# Nanobody variants against a phage-associated protein from Alphaproteobacteria

The most distinctive feature of this site is a phenylalanine at the end of a target helix, where the chain turns into a loop. Several parts of the nanobody gather around it. Just before it sit a lysine and a glutamate, so a greasy surface and two opposite charges lie side by side.

Target, a phage-associated protein (possibly one domain of it): MTRAIDVAKILHLNGGELIGKTRLQKSFYFLEKFGLGFGFDFQYHHYGPYSEELATAIQDAIALGLVKQEKRVGSQAQPYSAFKLMTDVKDEPNDAARSKVLKMLAGHDAITLELAATADFLEVAGYDDPWAETVVRKASKASAERILKAKALLSDLAA

Starting nanobody: QVQLVESGGGLAQAGGSLRLSCAASGRNPIIVAMAWFRQPPGKEREFVAAGVSLIGSIYYADSVKGRFTISRDNAKNTVYLQMNSLKPEDTAVYYCAASHTFVTDDESNYNYWGQGTQVTVSS

A model of the two together, with the target as the first chain:
């Protein structure tokens, strides 16, 4: 219940909707960096930093009716999930700060979030060249343009 | 891979001012908090001030509130400590510190440290 309510909180602060599992995971990843998270633990998976606890929490929120998952189709006929808030959410002292982080992330697409989170995680894990390692691990996603956008995101978050 | 370089230390008279700078270089990770600590002669290192990026939270040790101001120049990746109304008790080596997670006054949670800059305040 508490974990499911935490997911509902972030959907609320994101305008009542959040698009895609990657954005969900990386939004919580970056919130933890600012001390604004809910204690979800992140480990490296094939898709970069990932929390199994968060994956469970969103499924619990759906099962409890706090969140509705909708399947949608993108511009290239590619399916994606949209998560919609279905419950009222109480205001808490940290919510203004959480909203600032979420607003910054909203200006970037999900691939940019994934690349930025991957590079940040690898840097924290002690890799000598986190961006080179990110390119190796994410080769199909890591065009030069996308790497520049991911670097810009990390720079903006550090501002 | 973050490198921190302090500057701006030196000698001041009691009641005077100094401005310390800390330039951060390196590519990543996200640095979410930058802080100043100081080590007075013969004493343990103590917290002075911290700022959290993006969200803008600022924290000061009680002993410096109203006299010291922390600020940032994001374009230069530089944090400043403006020290006004200096007292002989402010004499210390001042260290810049940075963290890739949110912290306030606990030095054990800062991941990166500068070499320090001496501030000496004469009576």
């Amino acid at each position: 219940m508490t974990r499911a309510i935490d997911v509902a909180k972030i959907l609320h602060l994101n305008g009542g909707e959040l698009i895609g599992k990657t954005r969900l995971q990386k939004s919580f990843y970056f919130l933890e960096k600012f001390g604004l998270g809910f204690g979800f633990d992140f480990q490296y998976h094939h898709y970069g930093p990932y929390s199994e606890e968060l994956a469970t929490a969103i499924q619990d929120a759906i099962a409890l009716g706090l969140v509705k998952q909708e399947k949608r189709v993108g511009s290239q006929a590619q399916p994606y999930s949209a998560f919609k808030l279905m419950t009222d959410v109480k205001d808490e002292p940290n919510d203004a700060a959480r909203s600032k982080v979420l607003k910054m992330l909203a200006g970037h697409d999900a691939i940019t979030l994934e690349l930025a989170a991957t590079a940040d995680f690898l840097e924290v894990a002690g890799y000598d060249d986190p961006w080179a390692e990110t390119v190796v691990r994410k080769a199909s996603k890591a065009s030069a343009e996308r790497i520049l956008k991911a670097k810009a995101l990390l720079s903006d978050l550090a501002a | 891979q973050v490198q921190l370089v302090e500057s701006g230390g030196g000698l001041a008279q009691a009641g005077g001012s100094l401005r310390l700078s800390c330039a951060a270089s390196g590519r990543n990770p996200i640095i979410v908090a930058m802080a100043w600590f100081r080590q007075p002669p013969g004493k343990e290192r103590e917290f002075v001030a911290a700022g959290v990026s993006l969200i803008g939270s600022i924290y000061y040790a009680d002993s410096v509130k109203g006299r010291f101001t922390i600020s940032r120049d994001n374009a230069k990746n530089t944090v400043y400590l403006q020290m006004n109304s200096l007292k002989p008790e402010d004499t210390a080596v001042y260290y810049c510190a940075a963290s890739h997670t949110f912290v306030t006054d606990d030095e054990s949670n800062y991941n990166y440290w500068g070499q320090g800059t001496q501030v000496t305040v004469s009576s």

Residue numbers count straight along each chain as shown, not by an antibody numbering scheme. The structures and the binding outcomes below are all computed; none has been measured.

The phenylalanine is target F34, and its neighbors are E32 and K33. In the starting model, binder V32 (CDR1), L54 (CDR2) and F102 (CDR3) all touch F34. CDR1 also lies along target D120, E123 and L154, while CDR2 reaches K100, V101 and the chain end at L157, A158 and A159. Each variant below is compared with the parent sequence, meaning the best design so far.

1. This variant makes two CDR2 swaps together, S53R and L54R. Predicted binding is strongly reduced, and the parent sequence stays as it is. In the parent, the S53 side chain hydrogen-bonds to the backbone of target L157, and L54 sits against F34, V101 and L157 while its backbone pairs with A159. The model finds no reliable placement for either arginine. A likely reason is that two large, charged side chains suit this mostly nonpolar patch poorly, but the pair does not show which swap does more harm.

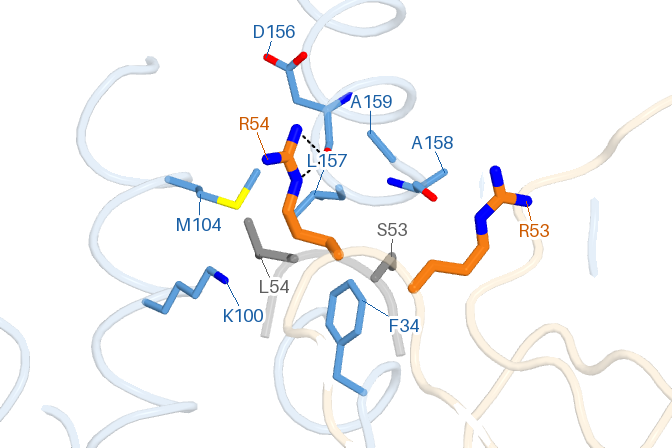
Close-up of S53R and L54R, with the old side chains in gray, the new ones in orange and target residues F34, K100, M104, D156, L157, A158 and A159 in blue. The close-ups each come from a single predicted structure, whose polar contacts are dashed; only those that persist from model to model count as bonds in the text.

2. The swap is F102Y, in CDR3. Predicted binding is essentially unchanged, so the parent sequence is kept. F102 lies against target F34 and G35, and its backbone pairs with that of K33; Y102 does all of this too. Elsewhere, the L54 backbone gains a hydrogen bond to target K100 and I55 loses its contact with A97. Tyrosine is also aromatic and nearly the same size, which probably explains why so little changes.

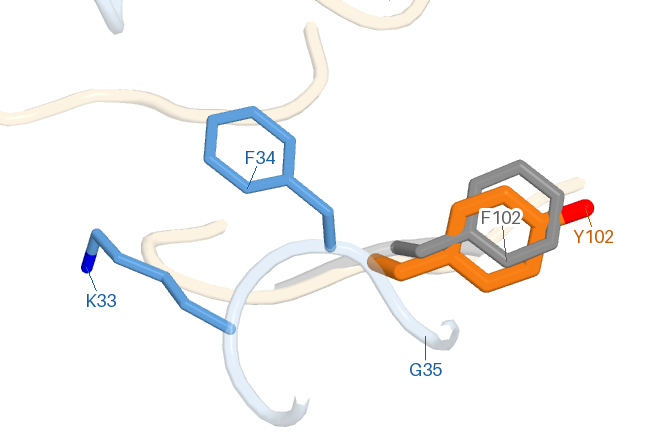
Close-up of F102Y with target residues K33, F34 and G35.

3. Two swaps arrive together here: R27L in CDR1 and F102L in CDR3. By the model, this variant is much less likely to bind, and the parent sequence stands. R27 has only a marginal contact with target D129, whereas F102 has its backbone pairing with K33 and its packing on F34 and G35. Neither leucine is placed with confidence. The loss cannot be assigned to one swap from this variant alone.

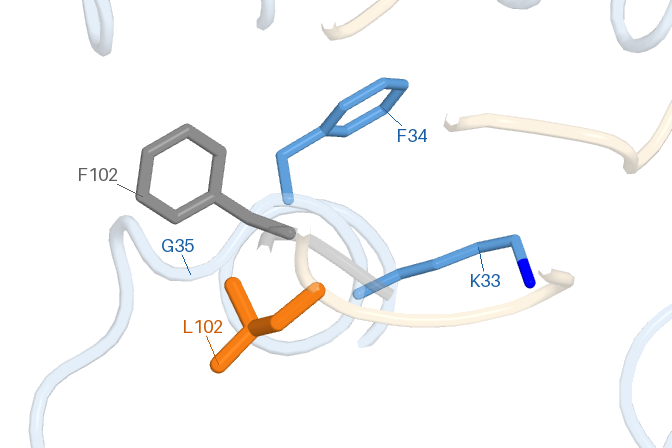
Close-up of F102L, one of the two swaps, with target residues K33, F34 and G35.

4. F102N puts a small polar side chain at the same CDR3 position. The predicted effect is negative, and the swap is not carried forward. The parent's F102 contacts with K33, F34 and G35 have no dependable counterpart in the model of N102. Asparagine is polar, so it probably makes a poor partner for the ring of F34.

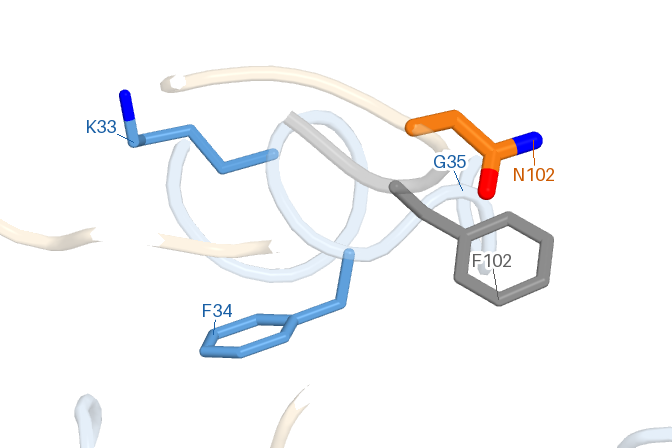
Close-up of F102N with target residues K33, F34 and G35.

5. F102V keeps position 102 nonpolar but gives up the ring. Predicted binding is about the same as before, and the parent sequence remains. V102 holds the backbone pairing with K33 and still touches F34, though no longer G35. At the edges, R27 gains a hydrogen bond to the backbone of target D128, while N74 loses one to the backbone of A159. A nonpolar side chain that leaves the K33 pairing intact may be enough here, even without aromaticity.

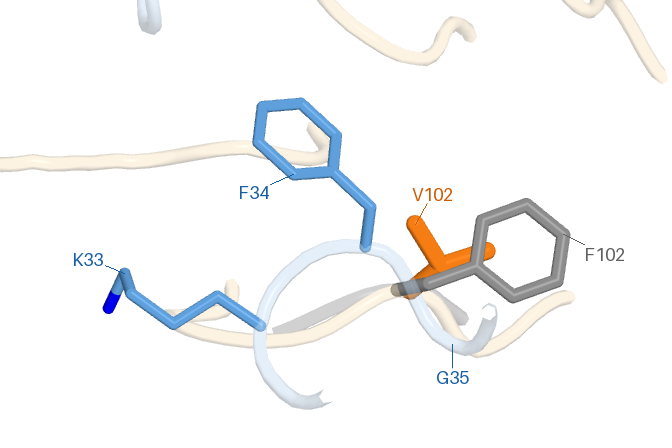
Close-up of F102V with target residues K33, F34 and G35.

6. T101K places a lysine next door in CDR3. Predicted binding is improved, and K101 joins the parent sequence. The contacts explain little of this: both T101 and K101 make only slight contact with target K33. Elsewhere, the L54 backbone gains a hydrogen bond to K100, and I55 loses its contact with A97. Target E32 is close by, so a positive charge may be welcome in this area, but no salt bridge appears in this model.

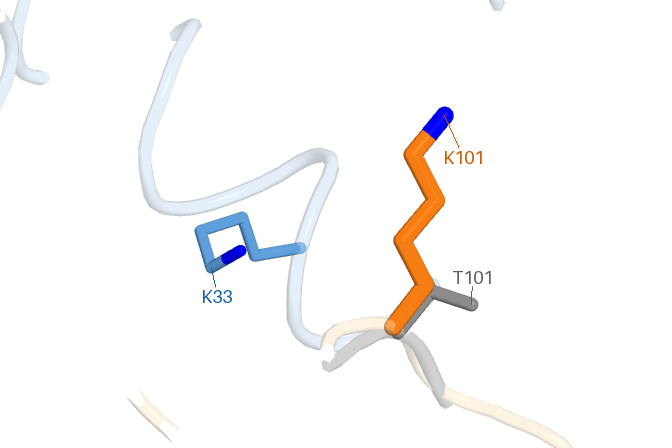
Close-up of T101K with target residue K33.

7. L54F enlarges the CDR2 side chain that faces F34. The variant is more likely to bind, by the model, and F54 enters the parent sequence. L54 already touches F34, V101 and L157; F54 keeps those contacts and adds K100 and M104. The backbone hydrogen bonds to K100 and A159 are both preserved. The probable gain is a larger nonpolar surface covering more of the same patch.

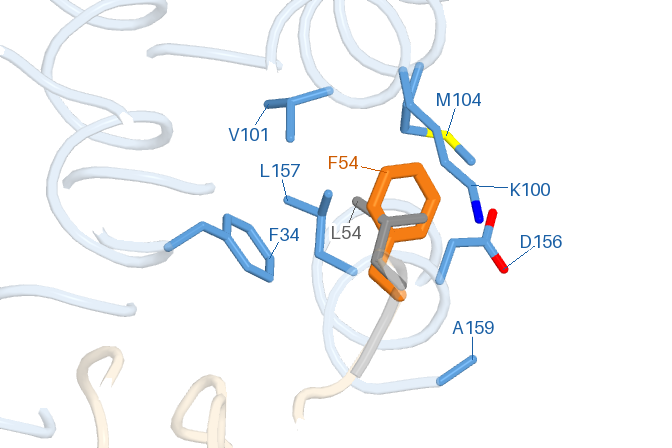
Close-up of L54F with target residues F34, K100, V101, M104, D156, L157 and A159.

8. I55M changes the next residue along CDR2. The predicted effect is strongly negative, and I55 is retained. In the parent, I55 packs on target L36. M55 turns up against A97 and K100 instead, without the L36 contact. Methionine is nonpolar too, so greasiness alone does not account for the drop; its longer, more flexible side chain may simply fit less well.

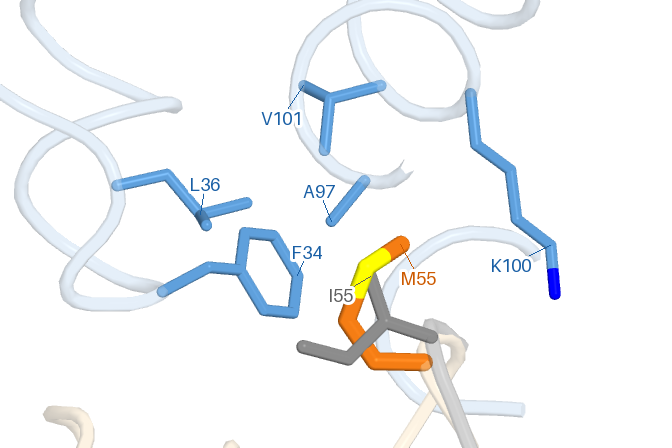
Close-up of I55M with target residues F34, L36, A97, K100 and V101.

9. F102L returns, this time as a single swap on the current parent. Predicted binding falls sharply, and F102 stays. L102 still packs on F34 and G35, but the backbone pairing with K33 is gone. That lost pairing is the likeliest reason, since V102 kept it and held its level. The result also shows that F102L is damaging by itself on this parent, while the effect of R27L remains unknown.

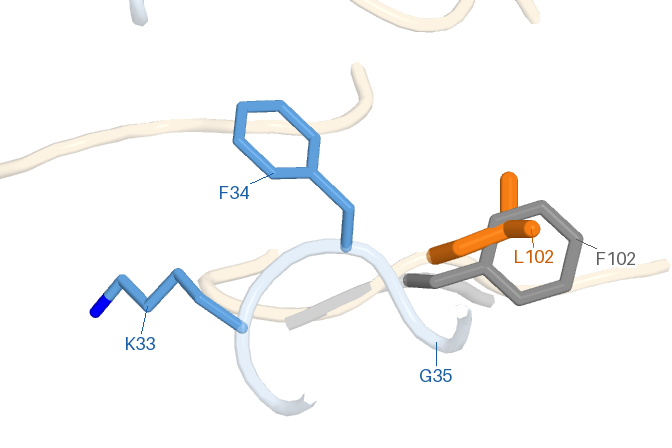
Close-up of F102L with target residues K33, F34 and G35.

10. P29A and I30S change two neighbors in CDR1 at once. Predicted binding is improved, and both swaps are carried forward. P29 packs on target E123, while A29 moves to L154. I30 touches K33, D120, L154 and L157, with a backbone hydrogen bond to D120; S30 has a backbone hydrogen bond to K33, a side-chain hydrogen bond to D120 and contact with E123. Farther away, V52 reaches F34, K101 forms a salt bridge with E32, and F102 leaves G35. Serine's polarity plausibly suits the charged neighbors better than isoleucine, though the two swaps cannot be separated.

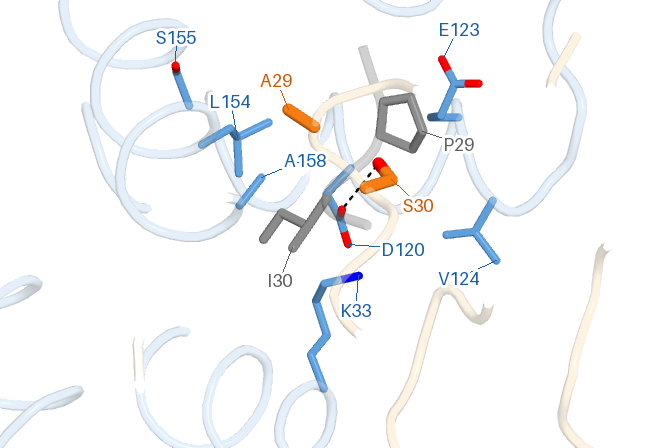
Close-up of P29A and I30S with target residues K33, D120, E123, V124, L154, S155 and A158.

11. F102Y is tried again, now on the updated parent. This time predicted binding is reduced, and F102 is kept. Y102 preserves the K33 backbone pairing and the F34 contact, and even regains G35. The contacts therefore do not explain the drop. What can be said is that tyrosine's tolerance at this position depends on the rest of the sequence.

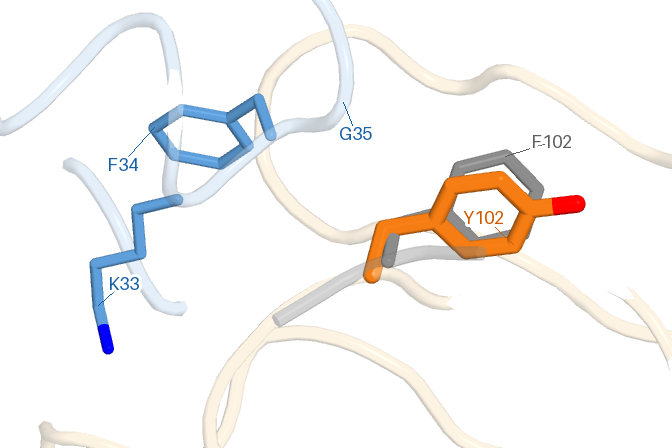
Close-up of F102Y in the updated parent, with target residues K33, F34 and G35.

12. K101H replaces the CDR3 lysine with histidine. The predicted effect is close to nil, so the parent sequence keeps K101. The lysine packs on E32 and K33 and forms a salt bridge with E32; H101 touches only K33. Losing the salt bridge without a predicted penalty suggests that it contributes modestly at most, perhaps because it lies at a watery edge of the interface.

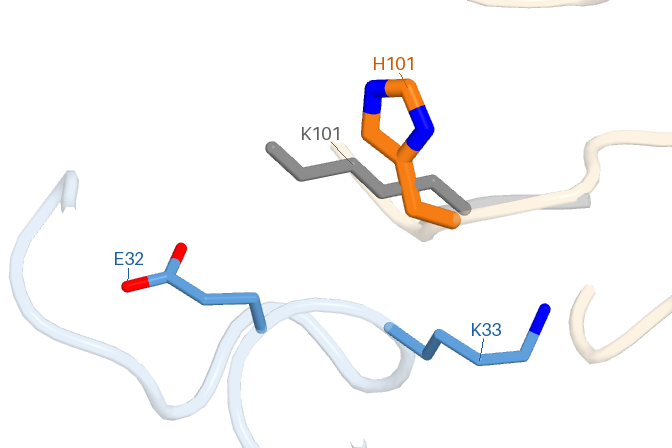
Close-up of K101H with target residues E32 and K33.

13. A29F puts a large aromatic side chain in CDR1. Predicted binding is improved, and F29 joins the parent sequence. A29 reaches only L154, whereas F29 packs on E123, P130, W131 and L154. S30 loses its hydrogen bond to D120 along the way. The gain probably comes from covering the nonpolar surface of P130, W131 and L154, which a methyl group is too small to do.

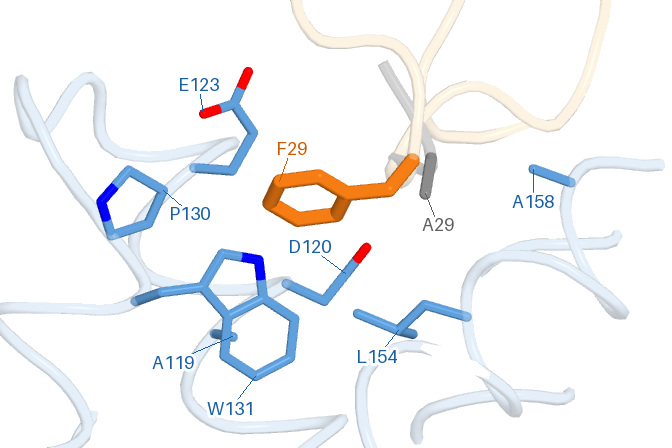
Close-up of A29F with target residues A119, D120, E123, P130, W131, L154 and A158.

14. H100V removes the histidine ring from CDR3. The variant is about as likely to bind as before, by the model, and H100 stays in the parent sequence. V100 repeats both contacts of H100: the backbone hydrogen bond to K33 and the packing on V124. Nearby, S30 regains its hydrogen bond to D120 but leaves E123. Since V124 is nonpolar, valine is a reasonable substitute.

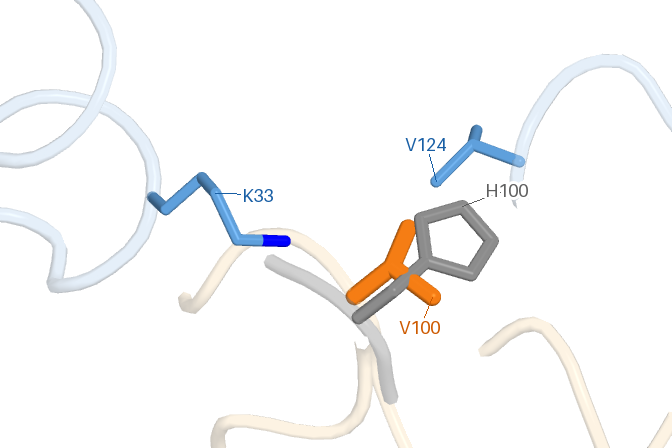
Close-up of H100V with target residues K33 and V124.

15. S30N swaps one polar CDR1 residue for a larger one. Predicted binding is strongly reduced, and S30 remains. S30 has a backbone hydrogen bond to K33 and contact with E123, but N30 has no trustworthy placement. Both residues are polar, so the extra bulk is the more likely problem.

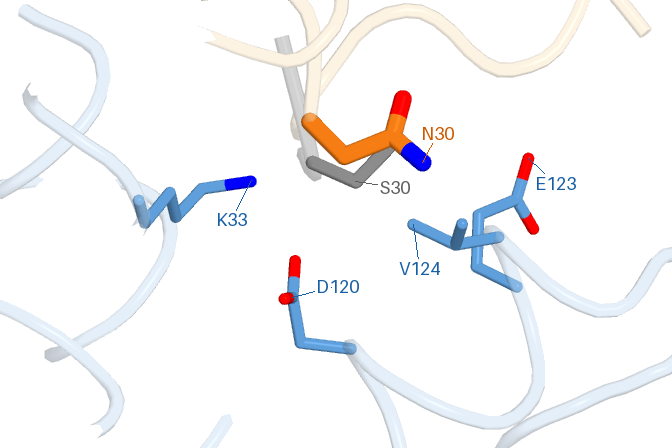
Close-up of S30N with target residues K33, D120, E123 and V124.

16. S30P puts a rigid, nonpolar residue at the same position. The variant is much less likely to bind, by the model, and the parent sequence is unchanged. P30 packs on K33, L154 and A158 but lacks the backbone hydrogen bond to K33. F29 gains A119 and D120, and H100 gains a hydrogen bond to E123. Against that, V52 leaves F34, S53 loses its bond to the backbone of L157, and F54 loses its backbone pairing with A159. Proline's rigidity may disturb the loop, at a cost the new contacts do not repay.

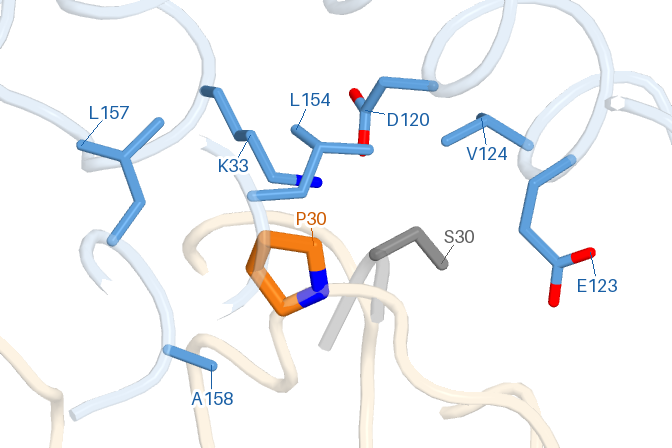
Close-up of S30P with target residues K33, D120, E123, V124, L154, L157 and A158.

The best design overall is the parent left after A29F. It differs from the start by P29F, I30S, L54F and T101K, and its predicted binding is far better than that of the starting design.

Best sequence: QVQLVESGGGLAQAGGSLRLSCAASGRNFSIVAMAWFRQPPGKEREFVAAGVSFIGSIYYADSVKGRFTISRDNAKNTVYLQMNSLKPEDTAVYYCAASHKFVTDDESNYNYWGQGTQVTVSS

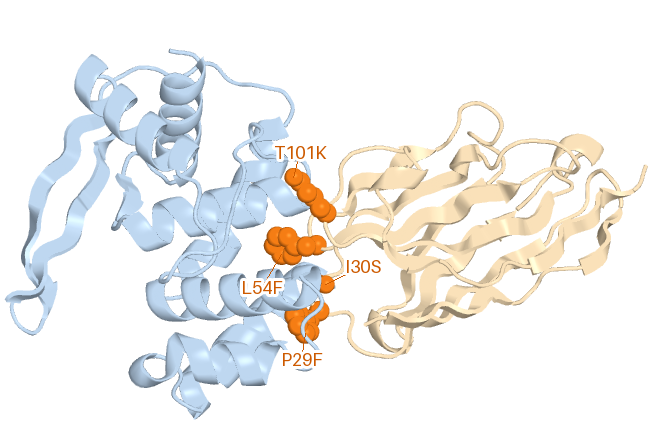
The whole final complex, with the target in pale blue, the binder in pale orange and the side chains that differ from the start as orange spheres.

## What this target wants from a binder

The predictions favor nonpolar side chains around F34. At position 54, a large aromatic does best, reaching K100, V101, M104 and L157 as well; arginine fared badly there, though only alongside S53R. Position 55 favors isoleucine over methionine.

Position 102 needs a nonpolar side chain and, it seems, an intact backbone pairing with K33. Phenylalanine is the safest choice. Valine held level in the starting design, tyrosine's result depends on the parent, and asparagine and leucine are best avoided.

In CDR1, position 29 favors a large aromatic that can cover P130, W131 and L154. Position 30 favors small, polar serine over asparagine or proline; its advantage over isoleucine is less certain, because that swap came together with P29A.

The CDR3 edge is more forgiving. Lysine at 101 is favored over threonine, but histidine matches it, so the salt bridge with E32 looks helpful rather than essential. Position 100 accepts histidine or valine against V124.